The surface we are looking at is a helical face of a DUF4404 family protein from a Leptospiraceae bacterium: a strip of hydrophobic side chains with polar and charged groups along its edges. A 70-residue minibinder was modelled across it. All the structures and outcomes I describe were predicted by computation, and none was measured in an experiment.

The target sequence: MIQDTISKIEENIKNTQNINDEKKEAILGLINSLKEEVIELSKTNHEDATTVANFTKVSTHEATKSTKDEELLGLSLKGLSQSVTKFEASHPDLVAVVNSICSSLSNSGF

The starting binder: SYERILEVFKRIMRKEYGLEEPDLEILEENLRGMSLEALRRIIRRRREENPELEEEYREFDRLIEEEERA

In the middle, binder Phe9, Leu27, Leu31 and Met34 gathered around target Leu75, while binder Tyr17 and Ile42 covered target Leu72. On the binder's second helix, Asp23 hydrogen-bonded to target Thr51 and Asn54, and its neighbour Ile26 rested on target Phe55. The third helix offered positive charges to target Glu62 and Glu71. Each variant was built on the best design so far, which I call the reference, and compared with it. Every swap was in the binder.

We began on the third helix, with isoleucine 42 to valine and arginine 45 to alanine. Computationally, this binder bound less favorably than the reference. Valine still reached target Glu71 and Leu72, but alanine gave up arginine's glancing contact with the target loop around Asp69, and binder Phe9 left target Leu75. Thinner packing may have been the cost, and neither swap was kept.

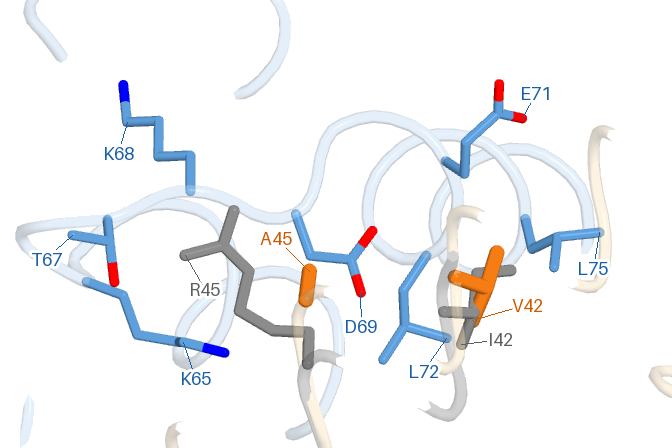
Isoleucine 42 to valine and arginine 45 to alanine, with old side chains gray, new ones orange, and target residues including Asp69, Glu71 and Leu72 blue. Only one of the repeated predictions is pictured each time, with dashes for its possible hydrogen bonds; some don't hold up in repeat predictions, and the text doesn't count them.

On the second helix came aspartate 23 to glutamate and asparagine 30 to tyrosine. The predicted interface was about as good as that of the reference, which stayed in place. The longer acid preserved the hydrogen bonds to target Thr51 and Asn54. Tyrosine, like asparagine, lay against target Lys78 and bonded to target Gln82, so both newcomers seemed to do the old jobs.

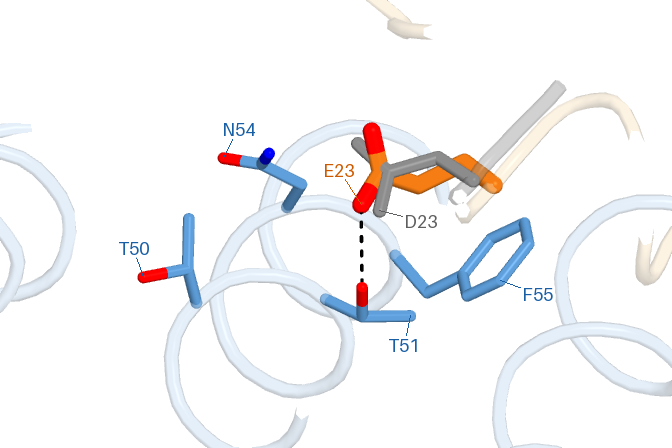
Aspartate 23 to glutamate, beside target Thr50, Thr51, Asn54 and Phe55.

Next were aspartate 23 to serine and leucine 31 to tyrosine. As I read the prediction, this was a large loss for binding, and we kept the reference. The binder could not be placed reliably, so I had no new contacts to inspect. Serine may have fallen short of target Thr51 and Asn54, or tyrosine may have crowded target Leu75.

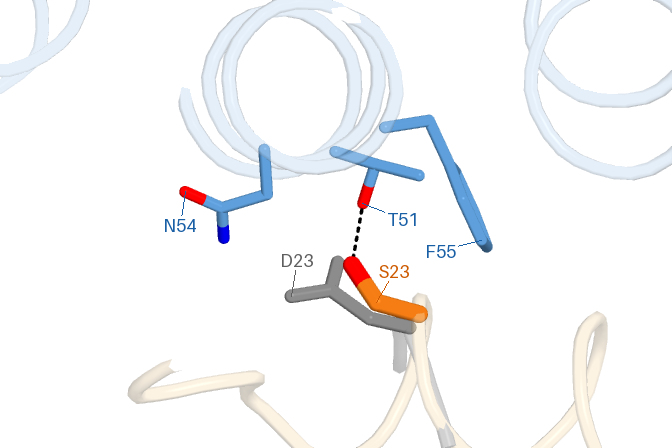
Aspartate 23 to serine, with target Thr51, Asn54 and Phe55.

Glutamate 20 to glutamine, in a loop, came with arginine 46 to asparagine, on the third helix. Against this target, the variant was predicted to be a far worse binder than the reference. Position 20 stayed marginal. Arginine had made a salt bridge to target Glu62 and leaned on target Leu72, whereas asparagine only hydrogen-bonded to target Lys65. Binder Phe9 also left target Leu75. I suspected the missing charge and reach, though the swaps were tested, and dropped, together.

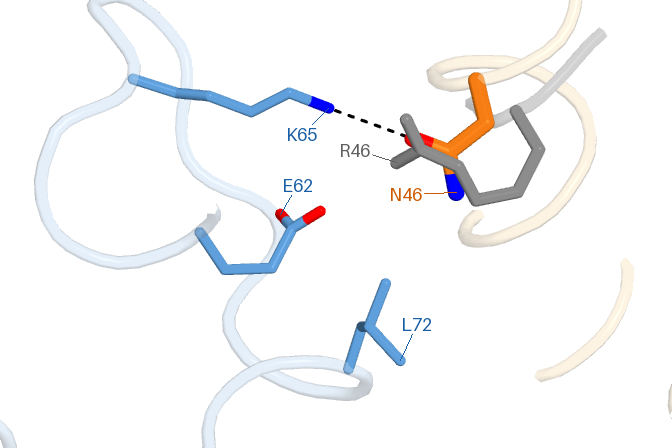
Arginine 46 to asparagine, near target Glu62, Lys65 and Leu72.

Then came leucine 19 to aspartate, in the same loop, and aspartate 23 to asparagine. According to the prediction, this variant bound far worse than the reference and was set aside. No trustworthy arrangement emerged. Removing the charge at 23 may have weakened the hydrogen bonds to target Thr51 and Asn54, while the new acid at 19 may have suited nearby target Val58 poorly.

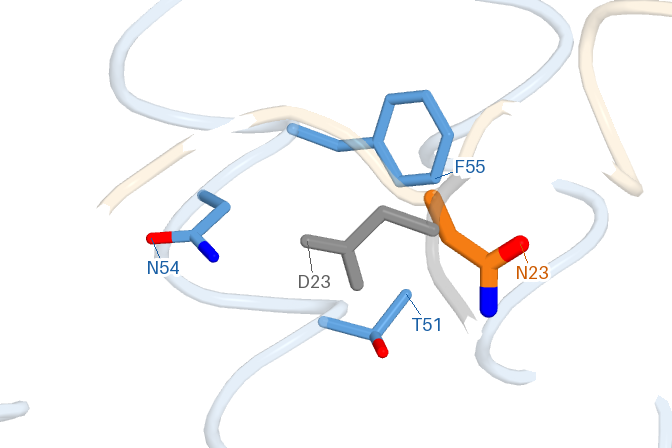
Aspartate 23 to asparagine, with target Thr51, Asn54 and Phe55.

Another variant combined glutamate 25 to arginine, on the second helix, with alanine 38 to serine, on the third. In the computation it bound more favorably, and it became the reference. Where alanine had only grazed target Glu71, the serine hydroxyl made a hydrogen bond. Position 25, previously without a steady partner, now brushed target Glu47, and binder Ile26 gained contact with target Gly79. The new bond and the charge reversal near an acid could both have helped.

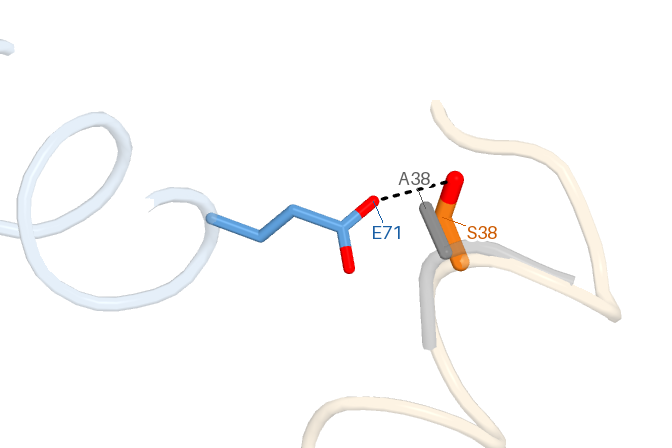
Alanine 38 to serine, beside target Glu71.

On that background came serine 38 to isoleucine and isoleucine 42 to phenylalanine. The modelled interface was far worse than that of the reference, so neither stayed. Isoleucine at 38 touched target Glu71 but could not hydrogen-bond to it, and phenylalanine kept target Leu72 while losing that glutamate. The acid had probably been left in less suitable company.

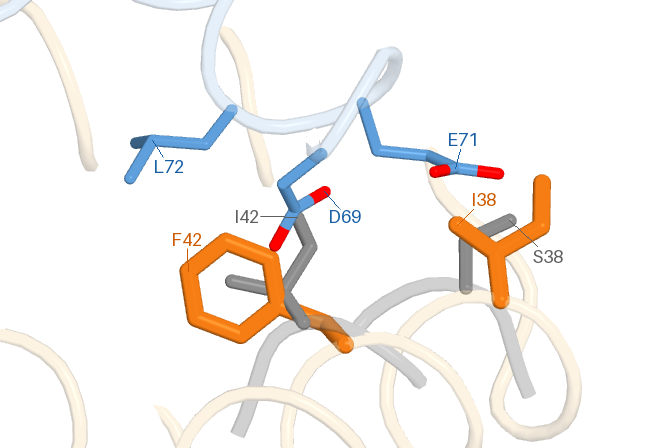
Serine 38 to isoleucine and isoleucine 42 to phenylalanine, near target Asp69, Glu71 and Leu72.

We then had glutamate 56 to aspartate, on the fourth helix, and alanine 70 to glutamine, at the chain's end. The way I saw it, the pair was a gain for predicted binding, and it became the reference. Neither position held a steady contact with the target before or after, so the contacts did not explain this result.

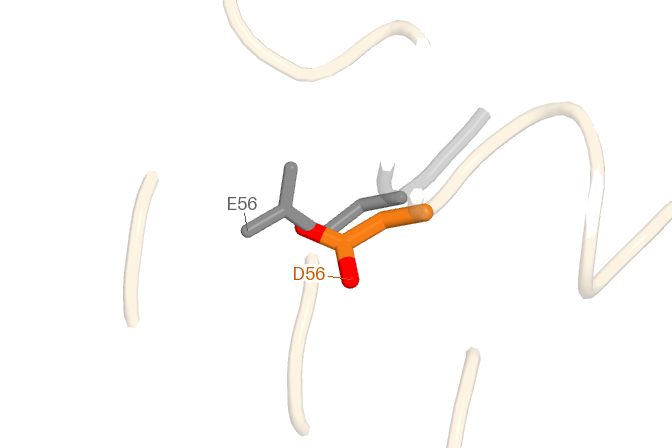
Glutamate 56 to aspartate, with no target residue close enough to draw.

Phenylalanine 9 to tyrosine, on the first helix, arrived with isoleucine 26 to serine, on the second. This variant was a far worse predicted binder than the reference and went no further. Phenylalanine had touched target Leu75, and isoleucine had covered target Phe55, Gly79 and Ser83. The new complex was too uncertain to read, but both swaps put hydroxyls into hydrophobic packing, and serine also removed bulk, either of which could have unsettled it.

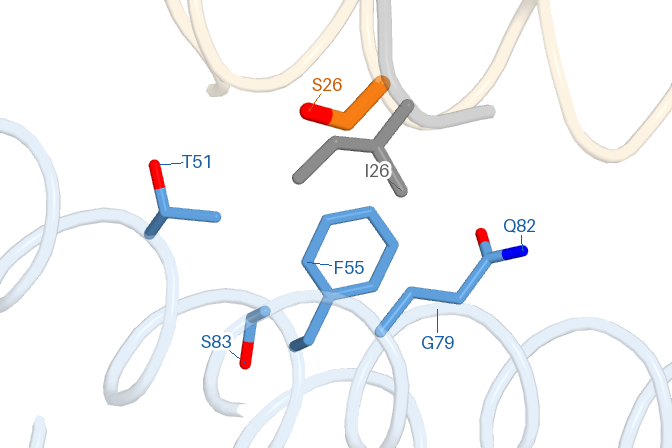
Isoleucine 26 to serine, near target Phe55, Gly79 and Ser83.

Proline 22 to lysine, on the second helix, was paired with glutamate 49 to aspartate, on the third. According to the prediction, this variant bound worse than the reference, and it was dropped. Proline had rested on target Glu47; lysine instead bridged to target Asp48 but approached the like-charged target Lys86. Position 49 kept its salt bridge to target Lys65. Elsewhere, binder Phe9, Tyr17 and Arg25 lost their respective holds on target Leu75, Leu72 and Glu47, which may have outweighed the new bridge.

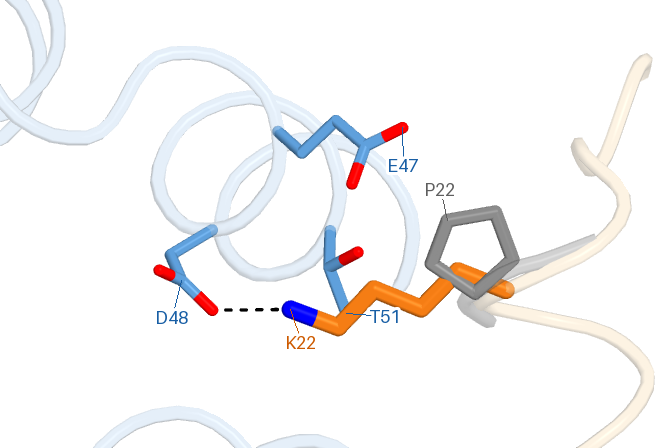
Proline 22 to lysine, beside target Glu47, Asp48 and Thr51.

Next came methionine 13 to arginine, on the first helix, and glutamate 20 to isoleucine. Computationally, this binder compared very unfavorably with the reference, which we kept. Both positions had been peripheral. Now arginine bridged to target Glu62 and lay on target Leu72, while isoleucine met target Thr50. But binder Tyr17 left target Leu72, binder Arg25 lost its bridge to target Glu47, and binder Ile26 left target Gly79. The new contacts perhaps came at the expense of better ones.

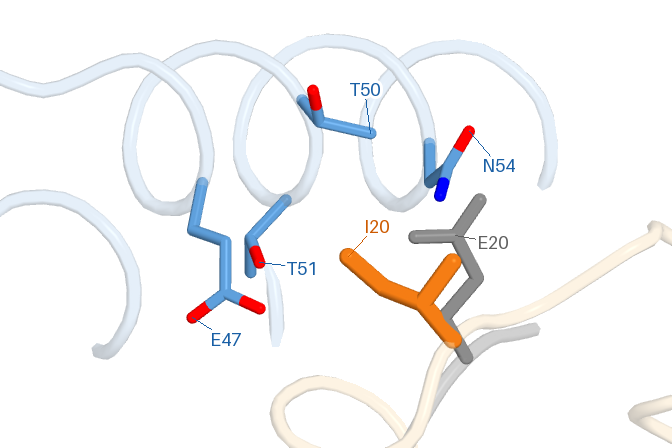
Glutamate 20 to isoleucine, near target Glu47, Thr50, Thr51 and Asn54.

Back on the third helix were arginine 41 to tyrosine and arginine 46 to serine. The predicted interface was worse than that of the reference, and neither swap stayed. The salt bridges to target Glu71 and Glu62 both vanished. Tyrosine merely skimmed target Asp69, and serine hydrogen-bonded to target Lys65 and Asp69 but no longer reached target Leu72. Those bonds apparently could not replace two long, charged side chains.

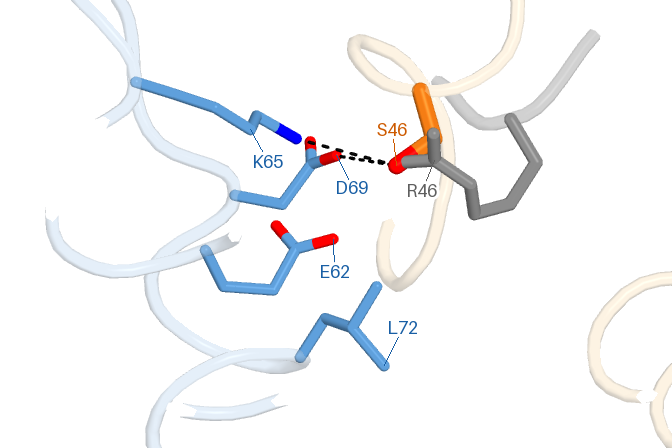
Arginine 46 to serine, with target Glu62, Lys65, Asp69 and Leu72.

Asparagine 30 to tyrosine returned, this time with leucine 31 to phenylalanine. To my eye, this was a large loss for predicted binding, and the reference stood. Tyrosine lay against target Leu75 and Lys78 without the bond to target Gln82, and phenylalanine hardly reached the target Leu75 that leucine had covered. Since tyrosine at 30 had been tolerated in different company, I suspected the ring at 31, or the two rings together.

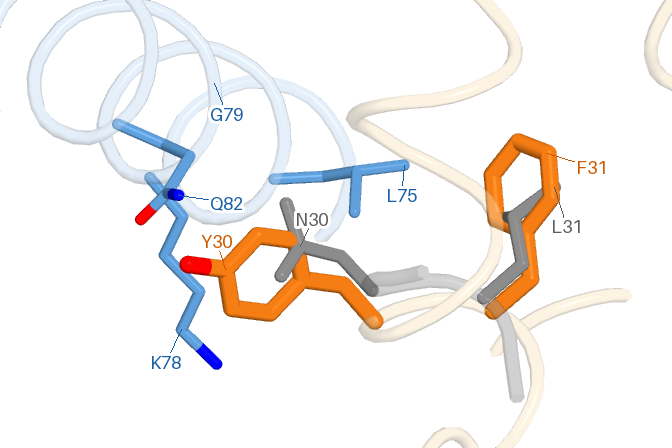
Asparagine 30 to tyrosine and leucine 31 to phenylalanine, near target Leu75, Lys78, Gly79 and Gln82.

Then we had aspartate 23 to phenylalanine with arginine 45 to isoleucine. For this target, the variant was modelled as a far worse binder than the reference and was discarded. It gave no dependable placement. Neither hydrophobic newcomer could have reproduced the old polar links, aspartate's hydrogen bonds to target Thr51 and Asn54 or the salt bridge that arginine by then made to target Asp69, and that seemed the likely cause.

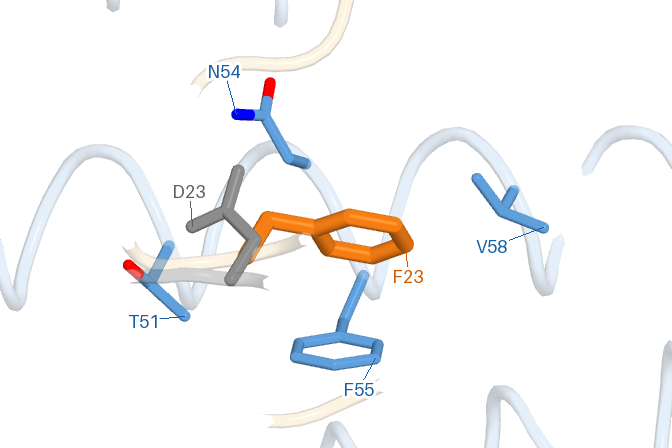
Aspartate 23 to phenylalanine, with target Thr51, Asn54, Phe55 and Val58.

Serine 38 to isoleucine also reappeared, now with arginine 41 to lysine. The prediction had this variant binding worse than the reference, so it was not kept. Lysine preserved the salt bridge to target Glu71 without arginine's packing, and isoleucine again traded a hydrogen bond to that acid for nonpolar contact. This fitted a preference for a hydroxyl at 38, although that swap was never tested alone.

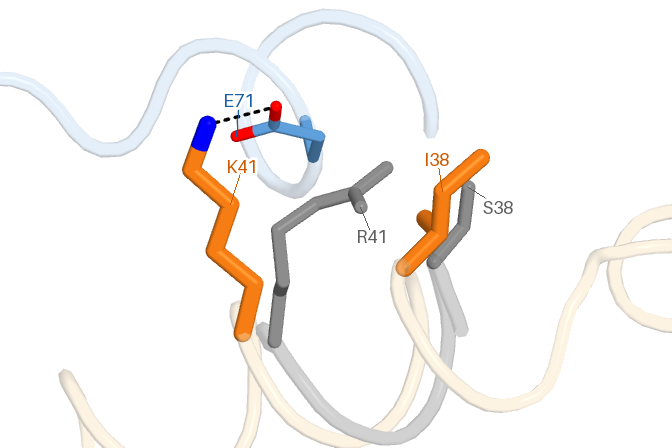
Serine 38 to isoleucine and arginine 41 to lysine, beside target Glu71.

Early in the first helix came tyrosine 2 to leucine and isoleucine 5 to valine. Computationally, this binder bound more favorably than the reference and replaced it. Neither position had a lasting target contact before or after. Elsewhere, binder Ile26 left target Gly79 and binder Arg41 lost its packing against target Glu71, so the contacts offered no reason for the gain.

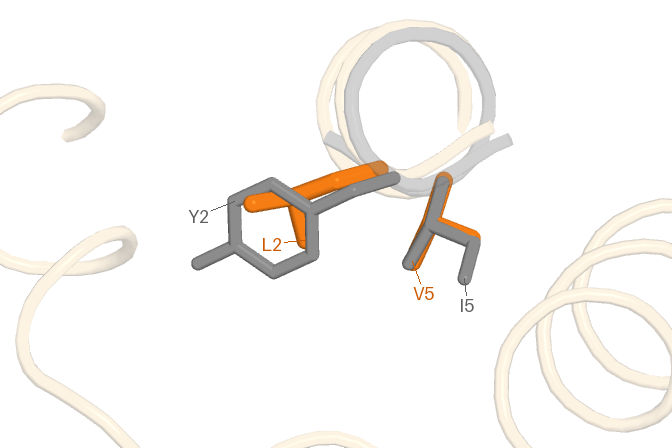
Tyrosine 2 to leucine and isoleucine 5 to valine, with no target residue close enough to draw.

That design was the best overall, predicted to bind far better than the start. It carried tyrosine 2 to leucine, isoleucine 5 to valine, glutamate 25 to arginine, alanine 38 to serine, glutamate 56 to aspartate and alanine 70 to glutamine, and its interface was modelled with confidence.

The final binder: SLERVLEVFKRIMRKEYGLEEPDLRILEENLRGMSLESLRRIIRRRREENPELEEDYREFDRLIEEEERQ

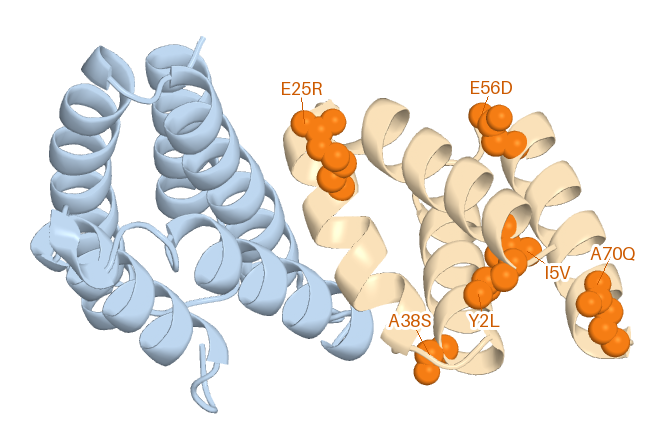
The whole final complex, with the target pale blue, the binder pale orange, and side chains that differ from the start as orange spheres.

So what did this target want from a binder? The predictions favored a hydrophobic middle, with binder Phe9, Leu27, Leu31 and Met34 around target Leu75, binder Tyr17 and Ile42 on target Leu72, and binder Ile26 on target Phe55. They favored an acid at binder position 23, aspartate or glutamate, facing target Thr51 and Asn54. Along the charged edge, they favored binder Ser38 and Arg41 at target Glu71, binder Arg45 at target Asp69, binder Arg46 at target Glu62, and binder Glu49 at target Lys65.

They went against variants that removed the acid at 23, replaced those arginines, put a greasy side chain at 38, or resized or added hydroxyls to the hydrophobic middle, and extra contacts alone were no guarantee of a gain. Positions away from the interface also improved predicted binding, for reasons the contacts did not reveal. Because the swaps always came in pairs, each preference at a single position remained an inference.